A tyrosine stands out from a strand of the RsmG family class I SAM-dependent methyltransferase of Mycoplasmopsis cynos, in a site that continues over hydrophobic helix and loop residues. The binder is a nanobody, numbered sequentially along its chain. None of these binders has been made or assayed, so structures and binding effects alike are predictions.

Target: MEKYSKKYELQRLCNENNWDFSLFQKYFDLIEEKNKVMNLTGFSGERLWEEGIFESLIFMLKITENQENKIILDIGAGAGFPSIPYALTRPRNKLVIYEPIQKRVNFLNLVVMNLI

Starting nanobody: QVQLQESGGGLVQAGGSLRLSCAASGRTFFIAAMGWFRQAPGKEREFVAAISSVGGITKYVDSVKGRFTISRDNSKNTVYLEMNSLKPEDTAVYYCGAYVILNPGRLGRLVPGYWGQGTQVTVSS

Predicted starting complex, target first:
Amino acid sequence: MEKYSKKYELQRLCNENNWDFSLFQKYFDLIEEKNKVMNLTGFSGERLWEEGIFESLIFMLKITENQENKIILDIGAGAGFPSIPYALTRPRNKLVIYEPIQKRVNFLNLVVMNLI
Amino acid sequence: QVQLQESGGGLVQAGGSLRLSCAASGRTFFIAAMGWFRQAPGKEREFVAAISSVGGITKYVDSVKGRFTISRDNSKNTVYLEMNSLKPEDTAVYYCGAYVILNPGRLGRLVPGYWGQGTQVTVSS
């Protein structure tokens, strides 16, 4: 029996909800790559899957439960937590993303242009 | 991707008015900050006006203050530039641009990530 992991649990959620898990994998890979040359996040490996990506998605799903066409403002998005994991699900709610650090803005634009 | 389409350009007499529109399509669950830029023949593209995603924060280049008004209708994913008291020096191709990820301290100073194809404005004397 393989140990349960949050990456595996995210794969199951994607299957259940018709989300594309490969977008989450590519996002993870981009964070790991860019984190080598800039300080995007203190998370790596399994902690990045769990505390960065999975927890961000669950948080956003919780606060948007039974909400449609609302505007969600994410100030200080950093590496994209919590809004990018949610955006990868193609949500019905609207997102406004502000980030004051230009290098992080550039990273987030790369993510949006390639994955979303 | 985000796609932007400008409209509303044309030929107008000095002192006249035009209203430009920029419709956004594609990844519509982002509400982007938006800007207008213009490029006169033989010159570099220059900033004209910008508006924040929410909150109605606007910025203008000095030469258009009091004459141009930027506004947006998020229900239509459209930004507008109302241009009044037009002068021959306003003649240019006008482009709209989108900042999907906004650095709020640099509104009007950043190059947008997405551009429209432009609409010609010609102001005759």
């Amino acid at each position: 029996m393989e140990k349960y992991s949050k990456k595996y649990e995210l794969q199951r959620l994607c299957n259940e909800n018709n989300w594309d898990f490969s977008l989450f994998q590519k996002y993870f890979d981009l964070i790991e790559e860019k984190n080598k040359v800039m300080n995007l996040t203190g998370f790596s490996g399994e902690r990045l899957w769990e505390e960065g990506i999975f927890e961000s998605l669950i948080f956003m799903l919780k606060i948007t439960e039974n909400q449609e066409n609302k505007i969600i403002l994410d100030i200080g998005a950093g590496a994209g937590f919590p809004s990018i994991p949610y955006a990868l699900t193609r949500p019905r709610n609207k997102l406004v993303i502000y980030e004051p650090i230009q290098k992080r803005v550039n990273f987030l634009n790369l993510v949006v242009m390639n994955l979303i | 991707q985000v796609q932007l389409q400008e409209s509303g350009g044309g030929l107008v007499q000095a002192g006249g008015s035009l209203r430009l529109s920029c419709a956004a399509s594609g990844r519509t669950f982002f509400i982007a900050a938006m800007g207008w830029f213009r490029q006169a023949p033989g010159k570099e593209r220059e900033f004209v006006a910008a508006i924040s995603s929410v909150g109605g924060i606007t910025k203008y280049v000095d030469s258009v203050k009091g004459r141009f008004t930027i506004s947006r209708d998020n229900s239509k994913n459209t930004v507008y530039l109302e241009m009044n008291s037009l002068k021959p020096e306003d003649t240019a191709v006008y482009y709209c641009g989108a900042y999907v990820i906004l650095n709020p301290g640099r509104l009007g100073r950043l190059v947008p990530g997405y551009w429209g194809q432009g609409t010609q404005v010609t102001v005759s004397s």

Binder CDR1 and CDR3 initially form backbone hydrogen bonds with the strand bearing target Tyr98. Each mutant is compared with the baseline, the best design so far.

## I31M+L102M

Variant I31M+L102M gives a predicted loss of affinity. In the baseline, binder Ile31 bonds to the backbone of target Leu95, and binder Leu102 to that of target Ile97 and Glu99. The mutant cannot be placed reliably, leaving the cause open.

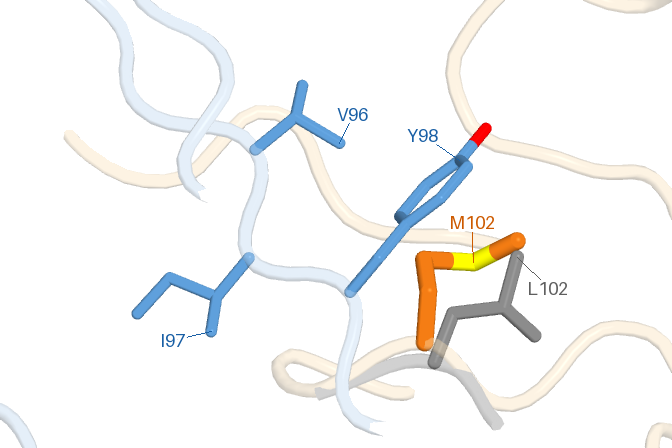
L102M near target Val96, Ile97 and Tyr98, with the old side chain gray, the new orange and the target blue. The close-ups each come from a single predicted structure, whose polar contacts are dashed; some don't hold up in repeat predictions, and the text doesn't count them.

## F30S+P104Y

On the target, F30S+P104Y is a probable impairment, as modelled. Binder Phe30 lies against target Leu95, Ile97, Val112 and Ile116, and binder Pro104 against target Tyr98. No dependable pose emerges; serine may leave the hydrophobic patch uncovered, but either substitution could be responsible.

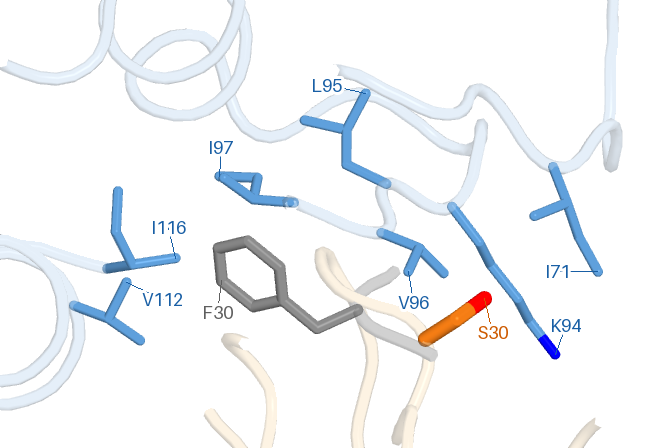
F30S near target Leu95, Ile97, Val112 and Ile116.

## F29L

F29L raises predicted affinity and becomes the baseline. Binder Phe29 contacts target Ala87, Arg90, Pro91 and Ile116; leucine instead meets target Lys94 and Leu95, keeping the backbone bond to the latter. Binder Thr28 loses its bond to target Lys94. These contacts do not readily explain the gain.

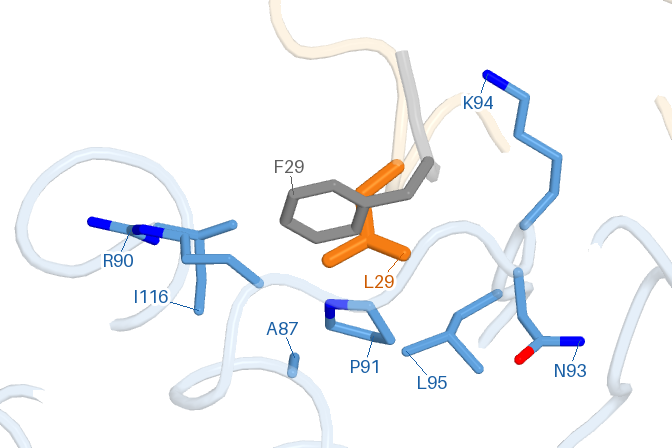
F29L among target Ala87, Pro91, Lys94 and Leu95.

## V54I+Y99A+V100P+I101V

The V54I+Y99A+V100P+I101V mutant looks, by prediction, like a better binder, and is carried forward. In CDR2, Ile54 extends from target Val96 to Leu73 and Tyr98, hydrogen bonding to the tyrosine through its own backbone. Binder Val101 keeps the packing against target Ile97, Val105, Leu108 and Asn109, and adds a backbone bond to Asn109. Binder Pro100 preserves valine's contacts, Ala99 grazes the target, and Thr28 recovers its bond. No substitution can be credited alone.

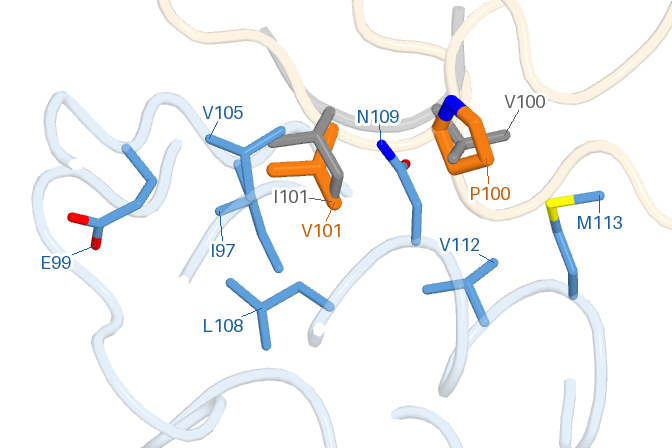
I101V and V100P near target Ile97, Val105, Asn109 and Val112.

## F30Y+A99H+V101M+R106H

F30Y+A99H+V101M+R106H brings a large predicted loss. Binder Phe30 and Val101 occupy largely hydrophobic surfaces, where an added hydroxyl or longer chain may fit poorly, and binder Arg106 rests on target Gln102. Without a trustworthy pose, these remain conjectures.

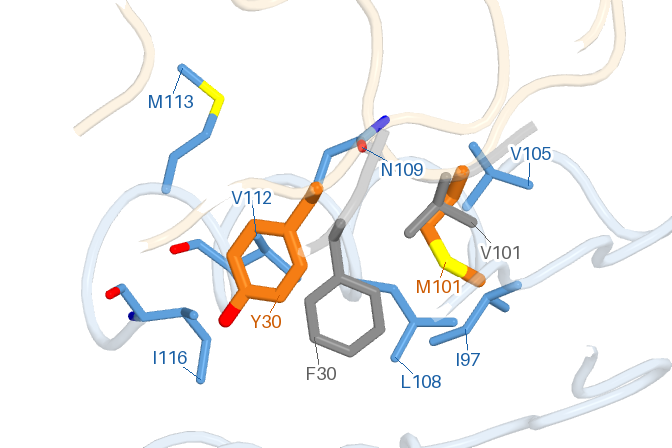
F30Y and V101M, laid onto the earlier pose, near target Ile97, Leu108 and Val112.

## L102V

L102V is a probable wash in the model, so the baseline stands. Valine retains both the backbone bonds to target Ile97 and Glu99 and the packing on target Tyr98, suggesting that leucine's extra length is dispensable. Binder Asn103 and Arg106 lose contact with target Gln102.

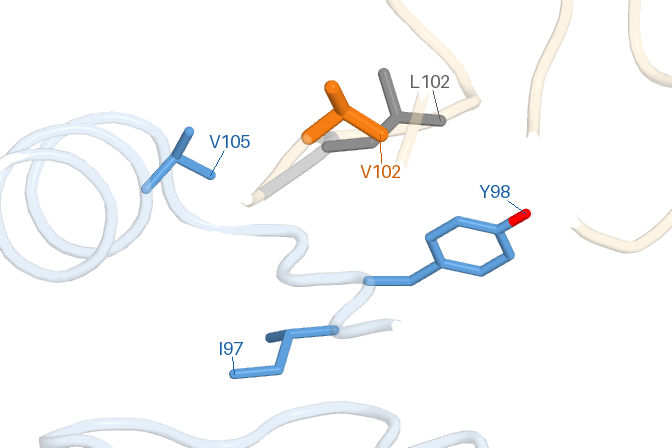
L102V beside target Ile97, Tyr98 and Val105.

## R27Q+L102F

R27Q+L102F sharply lowers predicted affinity. Binder Gln27 removes a positive charge near target Arg90, but trades arginine's hydrogen bond to the target Ile116 backbone for simple packing. Binder Phe102 keeps leucine's contacts. The lost bond or the bulkier ring could be costly.

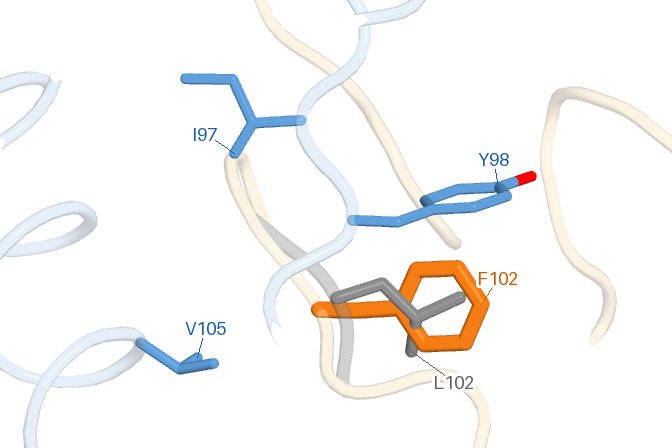
L102F beside target Ile97, Tyr98 and Val105.

## S52L+L110Q

The S52L+L110Q mutant is predicted to bind better and becomes the baseline. Binder Ser52 only brushes target Tyr98, whereas leucine packs against it, plausibly burying more of the ring. Binder Gln110 lightly reaches target Gln102, Val105 and Asn109, where leucine had no lasting contact. Binder Arg106 replaces Asn103 in hydrogen bonding to target Gln102, and binder Leu102 leaves the tyrosine.

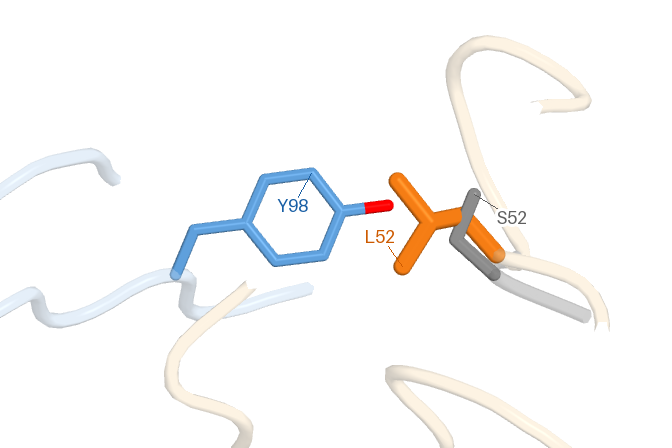
S52L beside target Tyr98.

## L29M+L102V

Variant L29M+L102V yields a predicted gain and is retained. Binder Met29 keeps the backbone bond and most of leucine's packing, exchanging target Lys94 for Arg90, while binder Val102 restores contact with target Tyr98. Since L102V was neutral earlier, flexible methionine is the likelier contributor, although the background has changed.

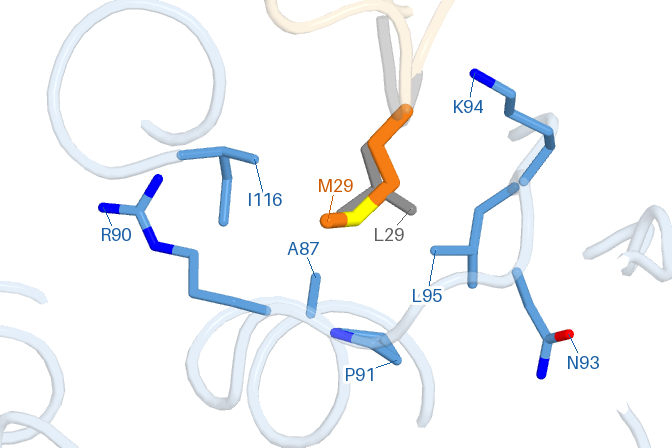
L29M among target Ala87, Arg90, Pro91 and Ile116.

## M29Q+F30W

M29Q+F30W is computed to be a probable impairment. Polar Gln29 leaves target Ala87, Pro91 and Ile116 for Asn93 and Lys94, and the larger Trp30 loses target Ile84 and Ile97. Binder Thr28 also loses its hydrogen bond. CDR1 apparently covers the hydrophobic surface less well.

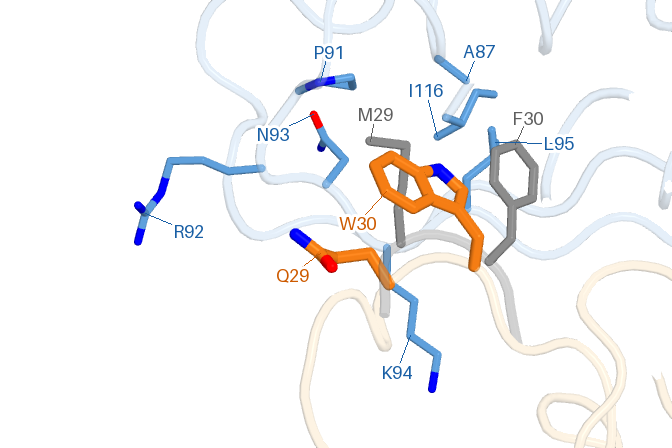
F30W and M29Q near target Ala87, Asn93, Lys94 and Leu95.

## V101W+R106N

V101W+R106N greatly lowers expected affinity, and its placement is uncertain. Tryptophan may be too large for the space that binder Val101 occupies between target strand and helix. Asparagine may be too short to keep the bond from binder Arg106 to target Gln102.

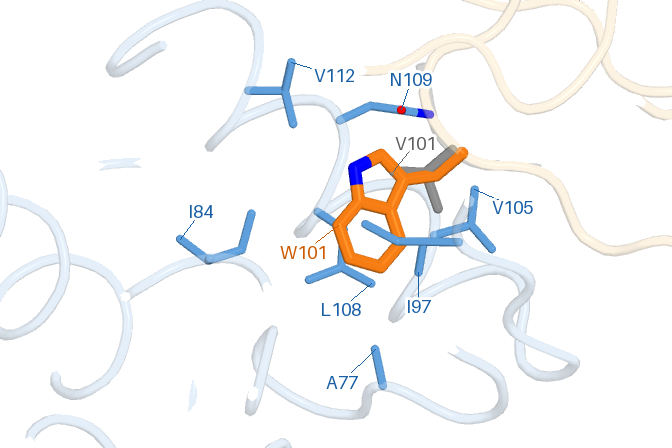
V101W among target Ile97, Val105, Leu108 and Asn109.

## T28P

The T28P mutant looks like a worse binder in the model. Binder Thr28 hydrogen bonds to target Lys94; proline, with neither hydroxyl nor backbone NH, packs against target Ile116 instead. That exchange appears unfavorable.

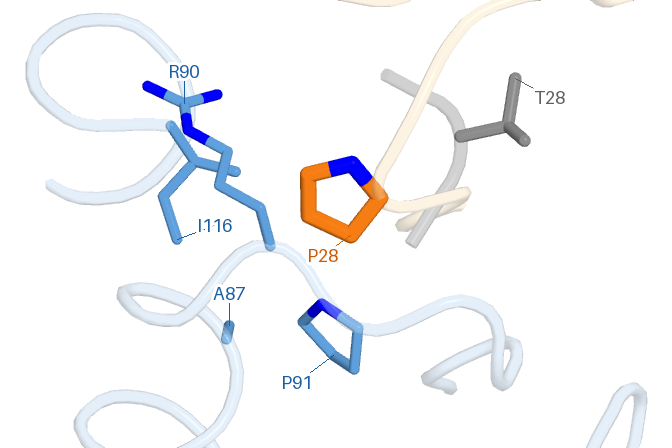
T28P near target Pro91 and Ile116, with the old binder laid onto the new pose.

## T28G

T28G gives a predicted loss. Glycine forfeits the bond to target Lys94 and scarcely reaches target Ile116. Binder Arg27 loses its hydrogen bond, and binder Met29 slips from target Ala87 and Arg90. Since both rigid and flexible replacements fare worse, threonine's bond probably helps seat CDR1.

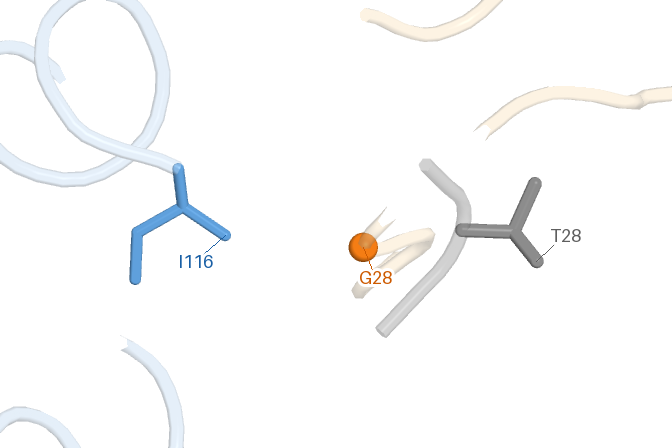
T28G near target Ile116, with the old binder laid onto the new pose.

## R27T+L52Y+P100Y+V101N

R27T+L52Y+P100Y+V101N is a probable, severe impairment by prediction, with no credible pose. It shortens the hydrogen-bonding binder Arg27, enlarges residues facing target Tyr98 and Val112, and puts a polar amide where binder Val101 meets hydrophobic side chains. Their effects cannot be separated.

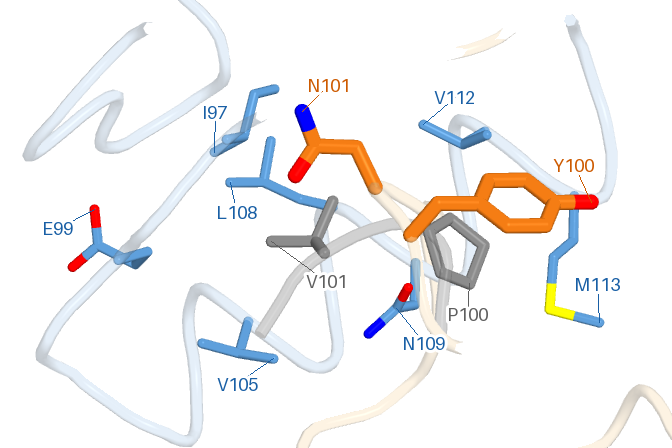
V101N and P100Y, laid onto the earlier pose, near target Val105, Leu108 and Val112.

## M29F+S53R+A99W+R106E

M29F+S53R+A99W+R106E markedly lowers predicted affinity. Binder Arg53 brings positive charge close to target Lys94, and binder Glu106 loses arginine's bond to target Gln102; both plausibly hurt. Binder Trp99 finds no stable contact, while Phe29 keeps most of methionine's.

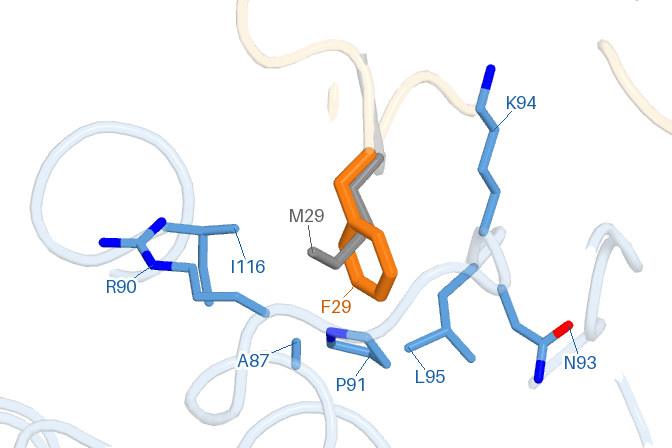
M29F among target Ala87, Pro91, Lys94 and Leu95.

## P104Y

The P104Y mutant is expected to bind less well than the baseline. Like proline, tyrosine packs on target Tyr98, and binder Asn103 even regains its bond to target Gln102. The contacts do not explain the loss; proline may help shape CDR3.

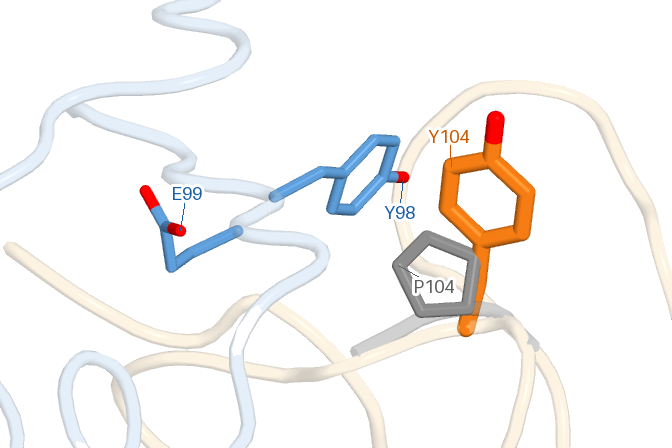
P104Y beside target Tyr98 and Glu99.

## M29N+F30M+A32I+V101N

M29N+F30M+A32I+V101N produces a large predicted loss and no reliable pose. Asparagines replace the hydrophobic binder Met29 and Val101, Phe30 loses its ring, and Ala32 grows beside target Tyr98. Poorer hydrophobic packing is a plausible cause, though no substitution is isolated.

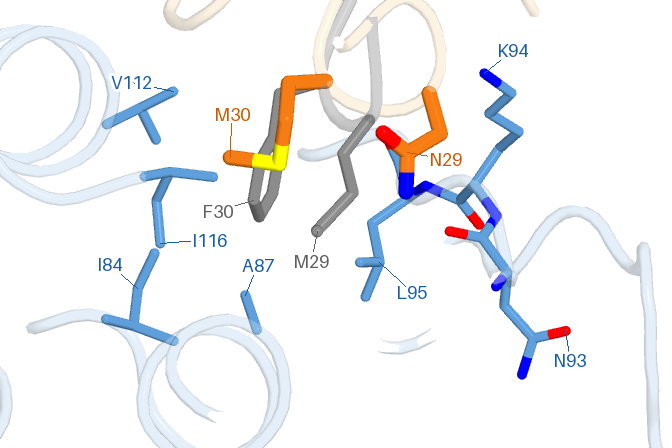
M29N and F30M, laid onto the earlier pose, near target Ala87, Leu95 and Ile116.

## What the predictions favor

The best design carries F29M+S52L+V54I+Y99A+V100P+I101V+L102V+L110Q. It has a confidently modelled interface and is predicted to bind far better than the start.

Final nanobody: QVQLQESGGGLVQAGGSLRLSCAASGRTMFIAAMGWFRQAPGKEREFVAAILSIGGITKYVDSVKGRFTISRDNSKNTVYLEMNSLKPEDTAVYYCGAAPVVNPGRLGRQVPGYWGQGTQVTVSS

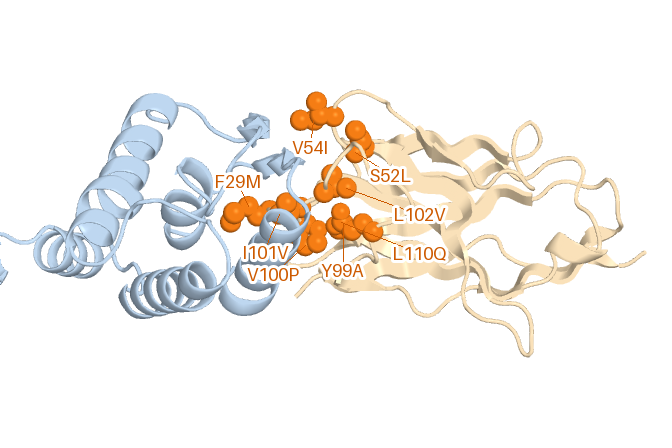
The final complex, with the target pale blue, the binder pale orange and side chains that differ from the start as orange spheres.

The predictions favor backbone pairing from binder positions 29 and 102 to target Leu95, Ile97 and Glu99, surrounded by hydrophobic packing. Binder Met29 and Phe30 cover the patch around target Ala87, Leu95 and Ile116, and compact Val101 fits between strand and helix. Target Tyr98 is best surrounded by small or medium nonpolar side chains: binder Ala32, Leu52, Ile54, Val102 and Pro104. At the edges, binder Arg27, Thr28 and Arg106 supply hydrogen bonds to target Ile116, Lys94 and Gln102.

The clearest things to avoid are proline or glycine at binder position 28 and tyrosine at 104. Evidence from combined substitutions, and therefore less certain, also argues against polar residues at binder position 29, replacing Phe30, bulk or polarity at 101, and added positive charge near target Lys94.